# Side-chain swaps in a minibinder for a phage repressor

The binder covers a largely helical surface on a phage repressor protein from Microbacteriaceae, where nonpolar side chains lie beside a loop and a scattering of charges. The binder has 75 residues and meets this surface with two helices. All structures and binding effects described here are computed, and none has been measured.

Target: MTTYQPRLADTLSRMETRSARFNAAVGKQLRAEIAAGGSNITDMARMIGIARSALDNYVTGKRAIPIPIAYKVCESLGIDPHVVVARAEERFATETRHTAAR

Starting binder: SELEEAIINTERLIRWTVYNIEATEARIAALEAEGGSEENLAMIEELEGLIETAEEIYDALMNILEELVEELEAQ

Computed backbone of the complex, before any changes:
């Protein structure tokens, strides 16, 4: 329980981790889905009831989007969350393969 | 099969939910380390509520997964 959390926190704070990169990939994928659905960040933030700057931080990958907020975005777009996450996994796997191949 | 695909999709959401709750908890810890400004305390309360909702989603996904596995085993 406790022995791995301090070392994990150091790792996360000092290098881009797989977990942090995956959360960022989900946010970036949501931005793509918002655009594909004919909306934009300003309108989406208003529809789901959060600050535009908060949503911008989430969909640019600066901050992990909280689960309930991501679900509200998906609901607004009429897309299942698992579809978004699957597409984000494809983005993440492509980056991992290119990094490993270098 | 459609049932096996649904299981994979549910497991994907569960994994993401766990990673995301961990990230939100880390953000709360960072805000706590900054001190008890009114803004930080309000943000912490909001994030704690979002985690509570995420935990409910996690529980629902776990129940869905259990039902799917039972259905698969019944075939």
């Amino acid at each position: 329980m406790t022995t791995y959390q301090p070392r994990l926190a150091d790792t996360l704070s000092r290098m881009e981790t797989r977990s942090a990169r995956f959360n960022a990939a989900v946010g970036k994928q949501l931005r793509a889905e918002i655009a594909a659905g004919g909306s934009n960040i300003t309108d989406m933030a208003r529809m789901i009831g959060i600050a535009r700057s908060a949503l911008d931080n989430y969909v640019t990958g600066k901050r992990a989007i909280p689960i309930p907020i991501a679900y509200k975005v998906c609901e607004s777009l009429g897309i299942d969350p698992h579809v978004v996450v699957a597409r984000a996994e494809e983005r993440f796997a492509t980056e991992t393969r290119h990094t490993a191949a270098r | 099969s459609e049932l096996e695909e649904a299981i994979i999709n549910t497991e994907r959401l569960i994994r993401w939910t766990v990673y995301n709750i961990e990230a939100t908890e880390a953000r709360i810890a960072a805000l706590e380390a900054e001190g008890g400004s009114e803004e930080n305390l309000a943000m912490i309360e909001e994030l704690e509520g979002l985690i509570e909702t995420a935990e409910e989603i996690y529980d629902a996904l776990m129940n869905i997964l259990e039902e799917l596995v039972e259905e698969l085993e019944a075939q």

At the outset, the binder's first helix places W16 among target F22, V26, I67, A70 and V85, while its second helix crosses the target's P66 to Y71 stretch. Each mutant is compared with the parent, meaning the best design so far. Swaps always refer to binder residues.

## The target's last helix and the patch around I67

The first mutant is N9->Q/T53->W. In the parent, N9 rests against target H82 and T53 against target P68. Toward this target, the mutant is predicted to be a much worse binder than the parent. It has no reliable docked arrangement to inspect. Tryptophan may be too bulky beside P68, but the longer amide at 9 could also be responsible.

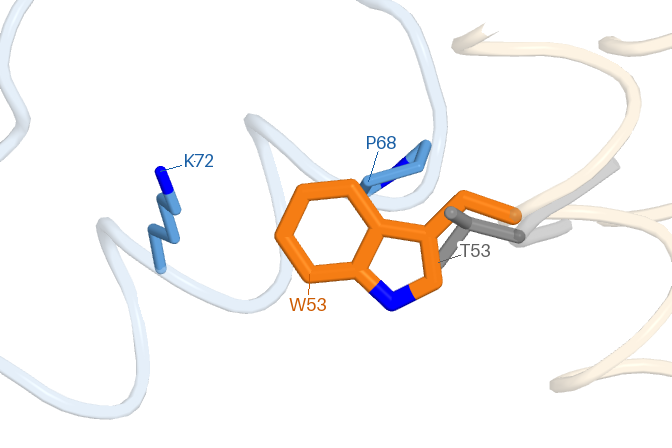
T53->W near target P68 and K72, with the old side chain in gray, the new one in orange and target residues in blue. The close-ups each come from a single predicted structure, whose polar contacts are dashed; a bond that most other predictions lack is treated as absent in the text.

R12->N/L50->F changes an arginine that lies along target V85, A86 and E89, forming a salt bridge with E89, and a leucine that touches target P66, P68 and I69. My read on the prediction is probably a large loss in affinity. The model cannot place this binder with confidence. Asparagine lacks arginine's reach and charge, which may matter, though phenylalanine's effect cannot be separated out.

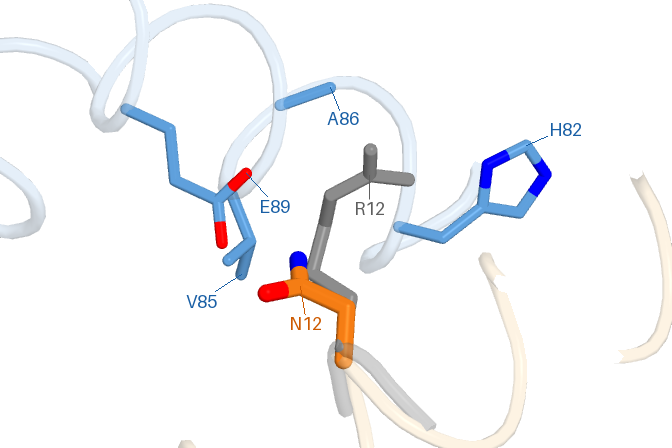
R12->N laid onto the parent's pose, beside target H82, V85, A86 and E89.

R12->Q/A23->E replaces the same arginine, along with an alanine that only grazes target N23 and A64. After these swaps, the binder is expected to show a steep loss in affinity relative to the parent. Again no dependable pose emerges. Glutamine is longer than asparagine but still neutral, so the missing salt bridge is a plausible cause, as is the added acid at 23.

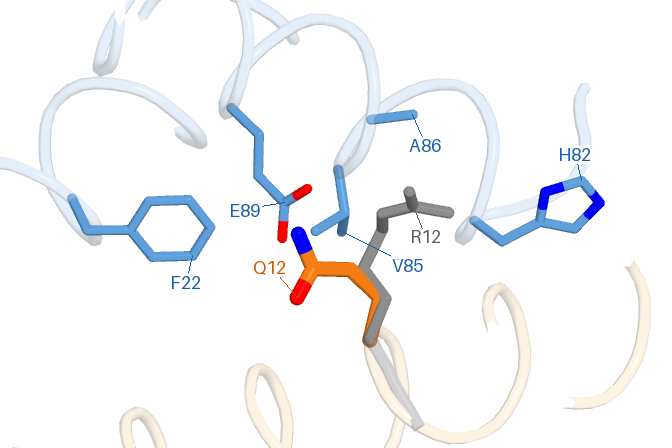
R12->Q overlaid on the parent's pose, with target F22, H82, V85, A86 and E89.

Next comes T17->I/A30->E. T17 sits against target I67, and A30 has no lasting contact with the target. Predicted binding is greatly enhanced, and this mutant becomes the parent. I17 still meets I67, E30 makes no steady contact, and binder I57 loses its hold on I67. Trading threonine's hydroxyl for hydrocarbon probably suits this greasy neighbor, although an indirect contribution from E30 remains possible.

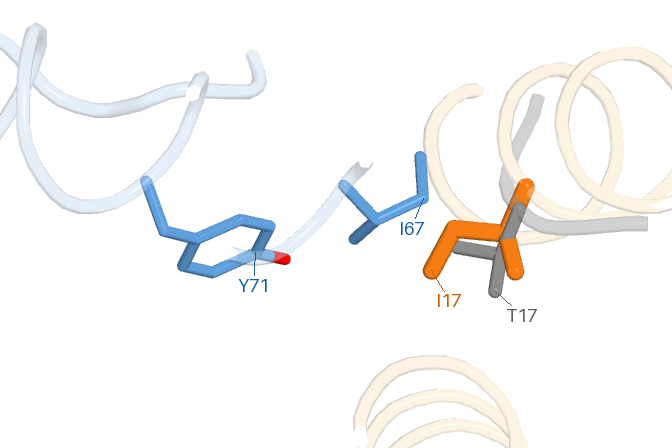
T17->I beside target I67 and Y71.

R12->K/L61->I alters the arginine paired with target E89 and a leucine that brushes target Y71. The computed outcome is a strongly destabilized complex. K12 touches E89 but has neither the salt bridge nor the contacts with V85 and A86. I61 stays marginal, and binder I57 regains target I67 while L13 loses target P81. Positive charge alone may be insufficient at 12, where arginine's longer, flatter end can both pack and pair, though the second swap clouds that inference.

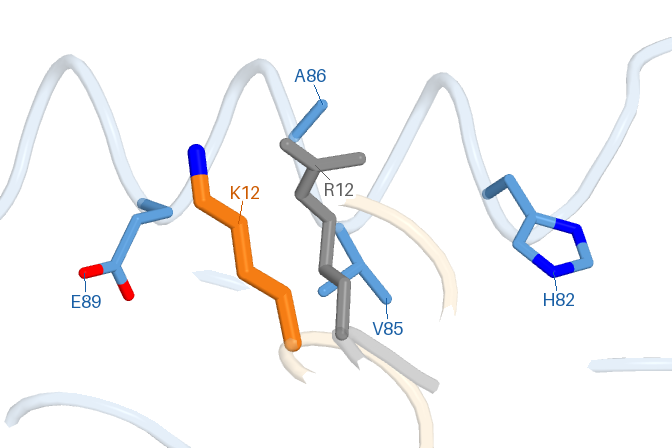
R12->K with target H82, V85, A86 and E89.

I17->L changes only the residue seated against target I67. The mutant is modelled as a far worse binder than the parent, and its placement becomes uncertain. Leucine is the same size as isoleucine and similarly nonpolar, so shape is the likely issue. Isoleucine and the original threonine both branch at the first side-chain carbon, whereas leucine branches one carbon farther out.

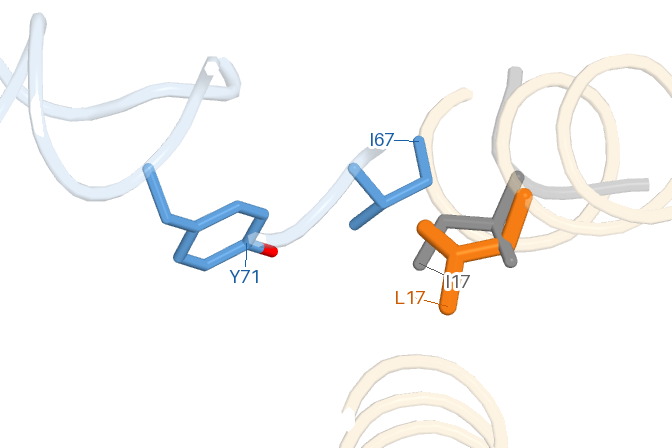
I17->L next to target I67 and Y71.

In N9->Q/A54->M, the outgoing asparagine touches target H82 and the outgoing alanine touches target I67. I read the prediction as probably a major drop in affinity. No trustworthy complex is found. Methionine may crowd the space an alanine fills, but N9->Q has now appeared in two poorly scoring pairs and could be the cause itself.

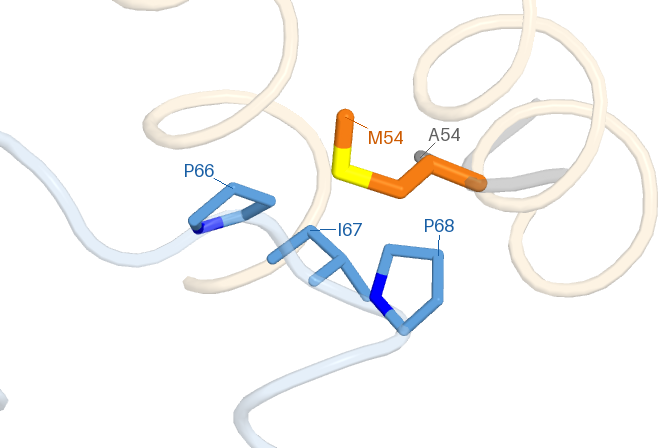
A54->M superimposed on the parent's pose, near target P66, I67 and P68.

## The target's loop and the helix around N23

N20->I/A54->Y replaces two residues that contact target I67, with N20 also hydrogen bonding to the backbone of target I65. With this pair, the binder is expected to lose a great deal of affinity. The model settles on no convincing arrangement. Isoleucine's side chain cannot supply that hydrogen bond, and tyrosine needs far more room than alanine, so either could disrupt the fit.

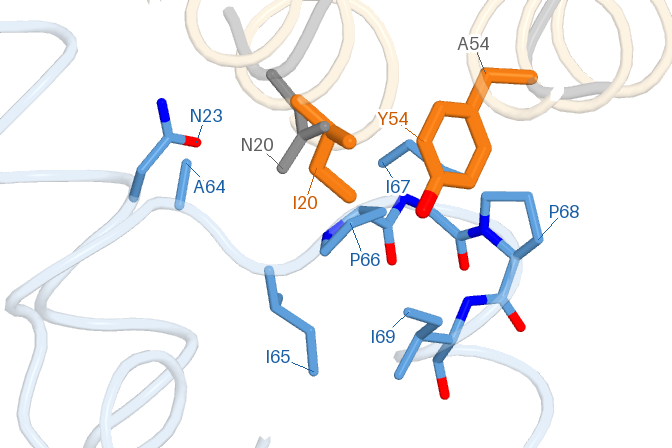
N20->I/A54->Y laid onto the parent's pose, with target N23 and A64 through I69.

R27->E reverses the charge of an arginine that leans on target R63, positive against positive. Predicted binding is essentially unaffected, and the parent stays. E27 does form a salt bridge with R63. Perhaps water screens the charges at this edge, so that turning repulsion into attraction earns little.

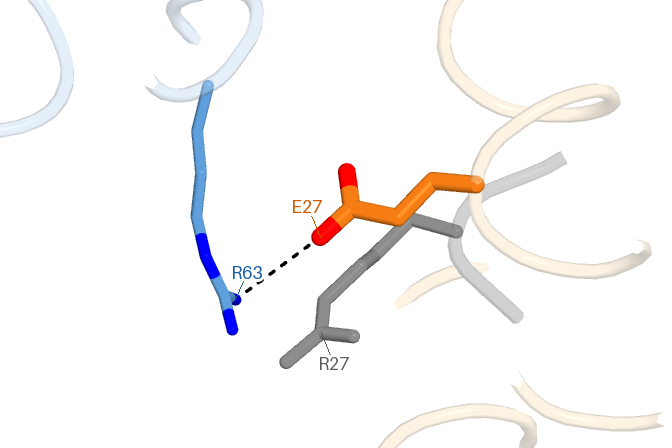
R27->E facing target R63.

Y19->L replaces a tyrosine that lies against target F22 and has a backbone hydrogen bond to target N23. In the model, the swap stabilizes the complex, and it is carried forward. L19 keeps both interactions and adds a backbone hydrogen bond to target S19. Binder W16 and N20 now hydrogen bond to target N23, although W16 loses target Y71. The smaller side chain may let the binder's helix settle more closely against this target helix.

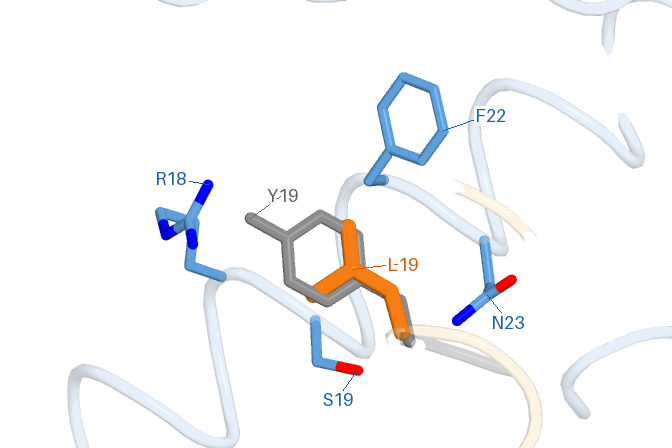
Y19->L among target R18, S19, F22 and N23.

A23->G/R27->N changes an alanine that skims target S19, N23 and A64, and the arginine near target R63. This mutant is predicted to bind less well than the parent. N27 touches R63 and hydrogen bonds to the A64 backbone, while binder W16 regains target Y71 and N20 bonds to the target I67 backbone. However, both lose their hydrogen bonds to target N23. That loss, or glycine's tendency to loosen a helix, may outweigh the additions.

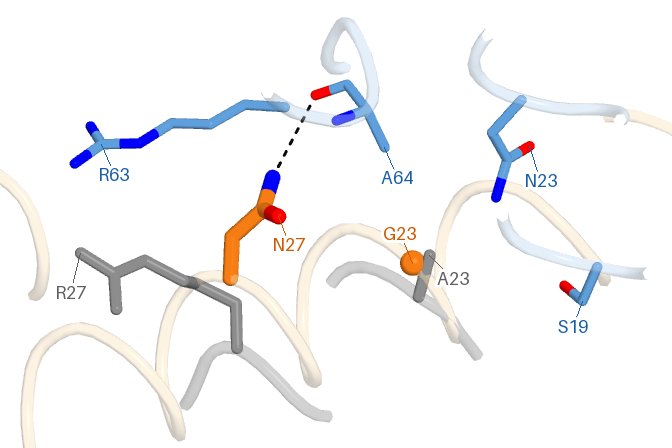
A23->G/R27->N with target S19, N23, R63 and A64.

## The binder's second helix and the interface margins

In L50->E/I57->V, the leucine rests on target P66 and P68 and the isoleucine on target Y71. My reading of the model is probably a gain in affinity, and the mutant becomes the parent. E50 keeps P66 and forms a salt bridge with target R63, while V57 meets target I67. Binder W16 recovers target Y71, A23 settles against target S19, and A54 moves off I67. Both the charge pair and the repacking could help, and the neutral result for E27 cautions against crediting a salt bridge alone.

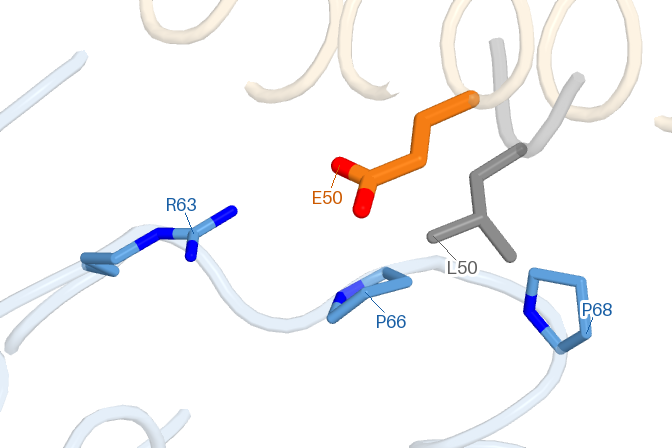
L50->E beside target R63, P66 and P68.

V57->T puts a hydroxyl in place of one methyl on the valine touching target I67. The binder is expected to show parity in affinity with the parent, which is retained. T57 keeps the contact, and binder A23 adds a backbone hydrogen bond to target S19. The similar shapes probably explain the tolerance.

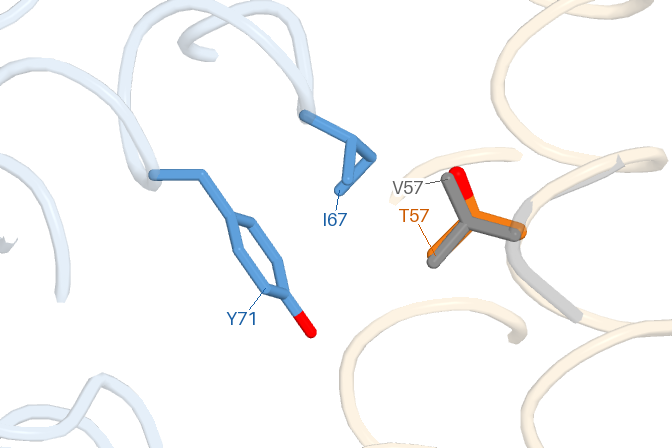
V57->T near target I67 and Y71.

E22->A trims a glutamate that scarcely reaches target S19. Computed binding is about the same, so the parent stands. A22 is just as peripheral, and the backbone bond from binder A23 to target S19 appears again. The acid seems to contribute little.

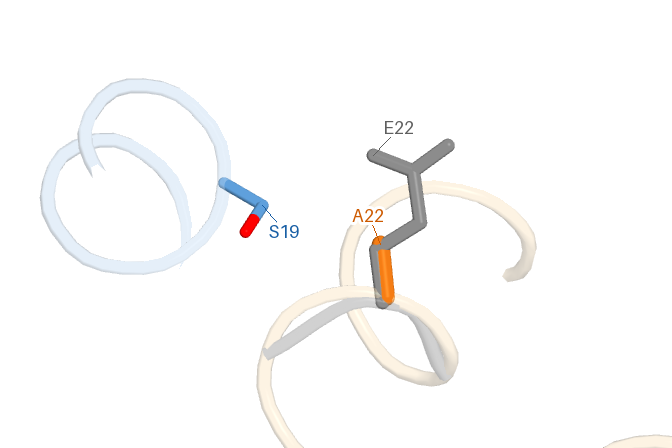
E22->A next to target S19.

L13->S/T53->S shrinks a leucine lying on target P81 and H82 and a threonine lying on target P68. The pair is predicted to destabilize the complex. S53 holds on to P68, but S13 only grazes target Y71 and H82. Binder A54 picks up target I67 and V57 picks up target Y71, apparently without compensating. The lost nonpolar packing at 13 is the likelier cause, though it is not tested alone.

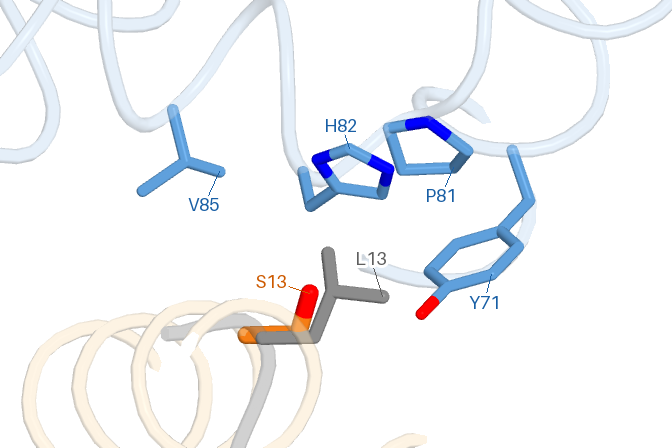
L13->S with target Y71, P81, H82 and V85.

R12->M/E46->S removes the arginine spanning target V85, A86 and E89, plus a glutamate at the fringe of target R63. The mutant is computed to be a much poorer binder than the parent, with no well-defined docking position. Methionine is long but cannot pair with E89. Every replacement of R12 has fared badly, which suggests that arginine matters, although each came with a second swap.

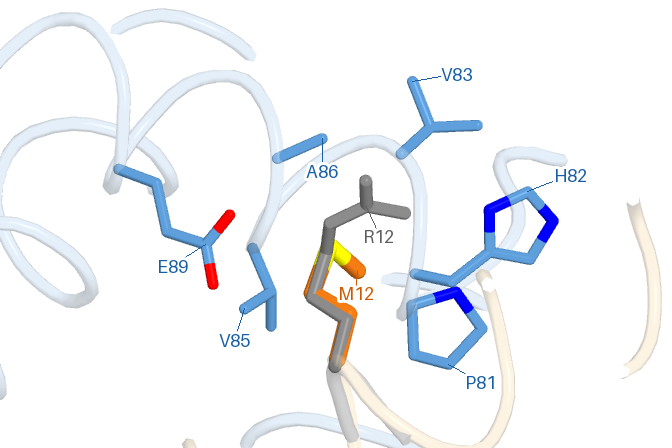
R12->M placed on the parent's pose, with target P81, H82, V83, V85, A86 and E89.

L47->Y enlarges a leucine that makes only slight contact with target R63. I take the prediction to mean probably no real difference, and the parent is kept. Y47 does pack against R63, but another contact with this presumably mobile side chain seems to be worth little.

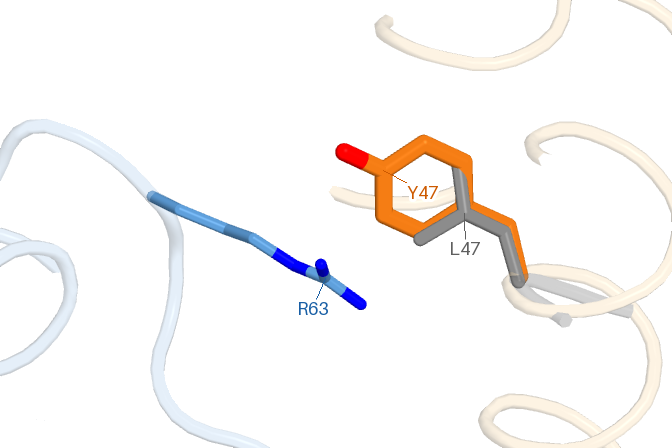
L47->Y alongside target R63.

A54->S/L61->E changes residues that lightly touch target I67 and Y71, respectively. Afterward, the binder is expected to show a large loss in affinity. S54 packs against I67, E61 hydrogen bonds to target Y71 and H82, and binder T10 and V57 reach H82 and Y71, respectively. Meanwhile, binder N9 loses target H82, R12 loses A86 and W16 loses Y71. The new polar groups may disturb the first helix's seating, or cost more to strip of water than their bonds repay.

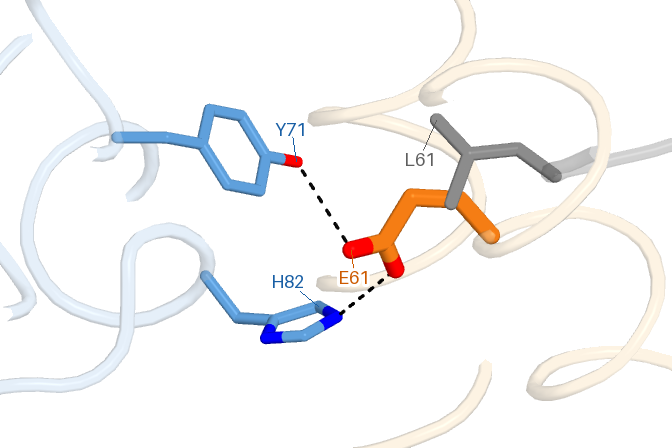
L61->E with target Y71 and H82.

## What the target's surface favors

The best design is the parent established by L50->E/I57->V, which also carries T17->I/A30->E and Y19->L. It is predicted to bind far better than the starting design, with a confidently modelled interface.

Final binder: SELEEAIINTERLIRWIVLNIEATEARIAELEAEGGSEENLAMIEELEGEIETAEEVYDALMNILEELVEELEAQ

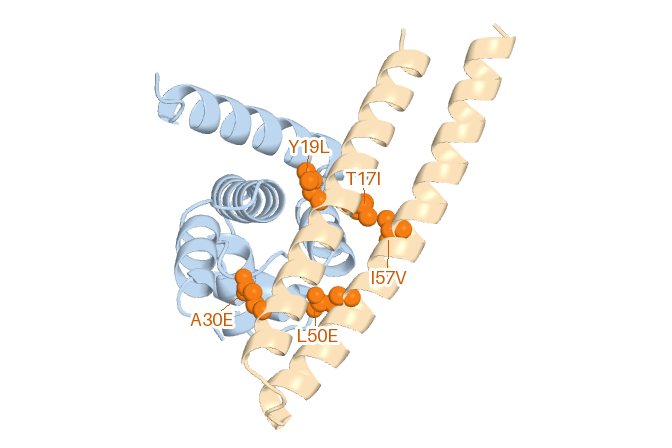
The whole final complex, with the target in pale blue, the binder in pale orange and side chains that differ from the start as orange spheres.

The predictions favor a nonpolar center. Binder W16, never swapped here, sits among target F22, V26, I67, A70, Y71 and V85. Around it, the favored residues are isoleucine at 17 against target I67, leucine at 19 against F22, and probably leucine at 13 against P81 and H82.

Polar side chains appear most useful where they have well-placed partners. R12 and R15 pair with target E89, N20 bonds to target N23 and the I65 backbone, and E50 pairs with target R63. The second helix seems best served by compact residues: threonine at 53, alanine at 54, and valine or threonine at 57.

The models argue most directly against leucine at 17. Paired swaps also counsel against replacing R12, N9 or N20, or introducing bulk at 53 or 54, glycine at 23, serine at 13 or an acid at 61. Alanine at 22, glutamate at 27 and tyrosine at 47 are tolerated but bring no predicted gain, even where they add a contact.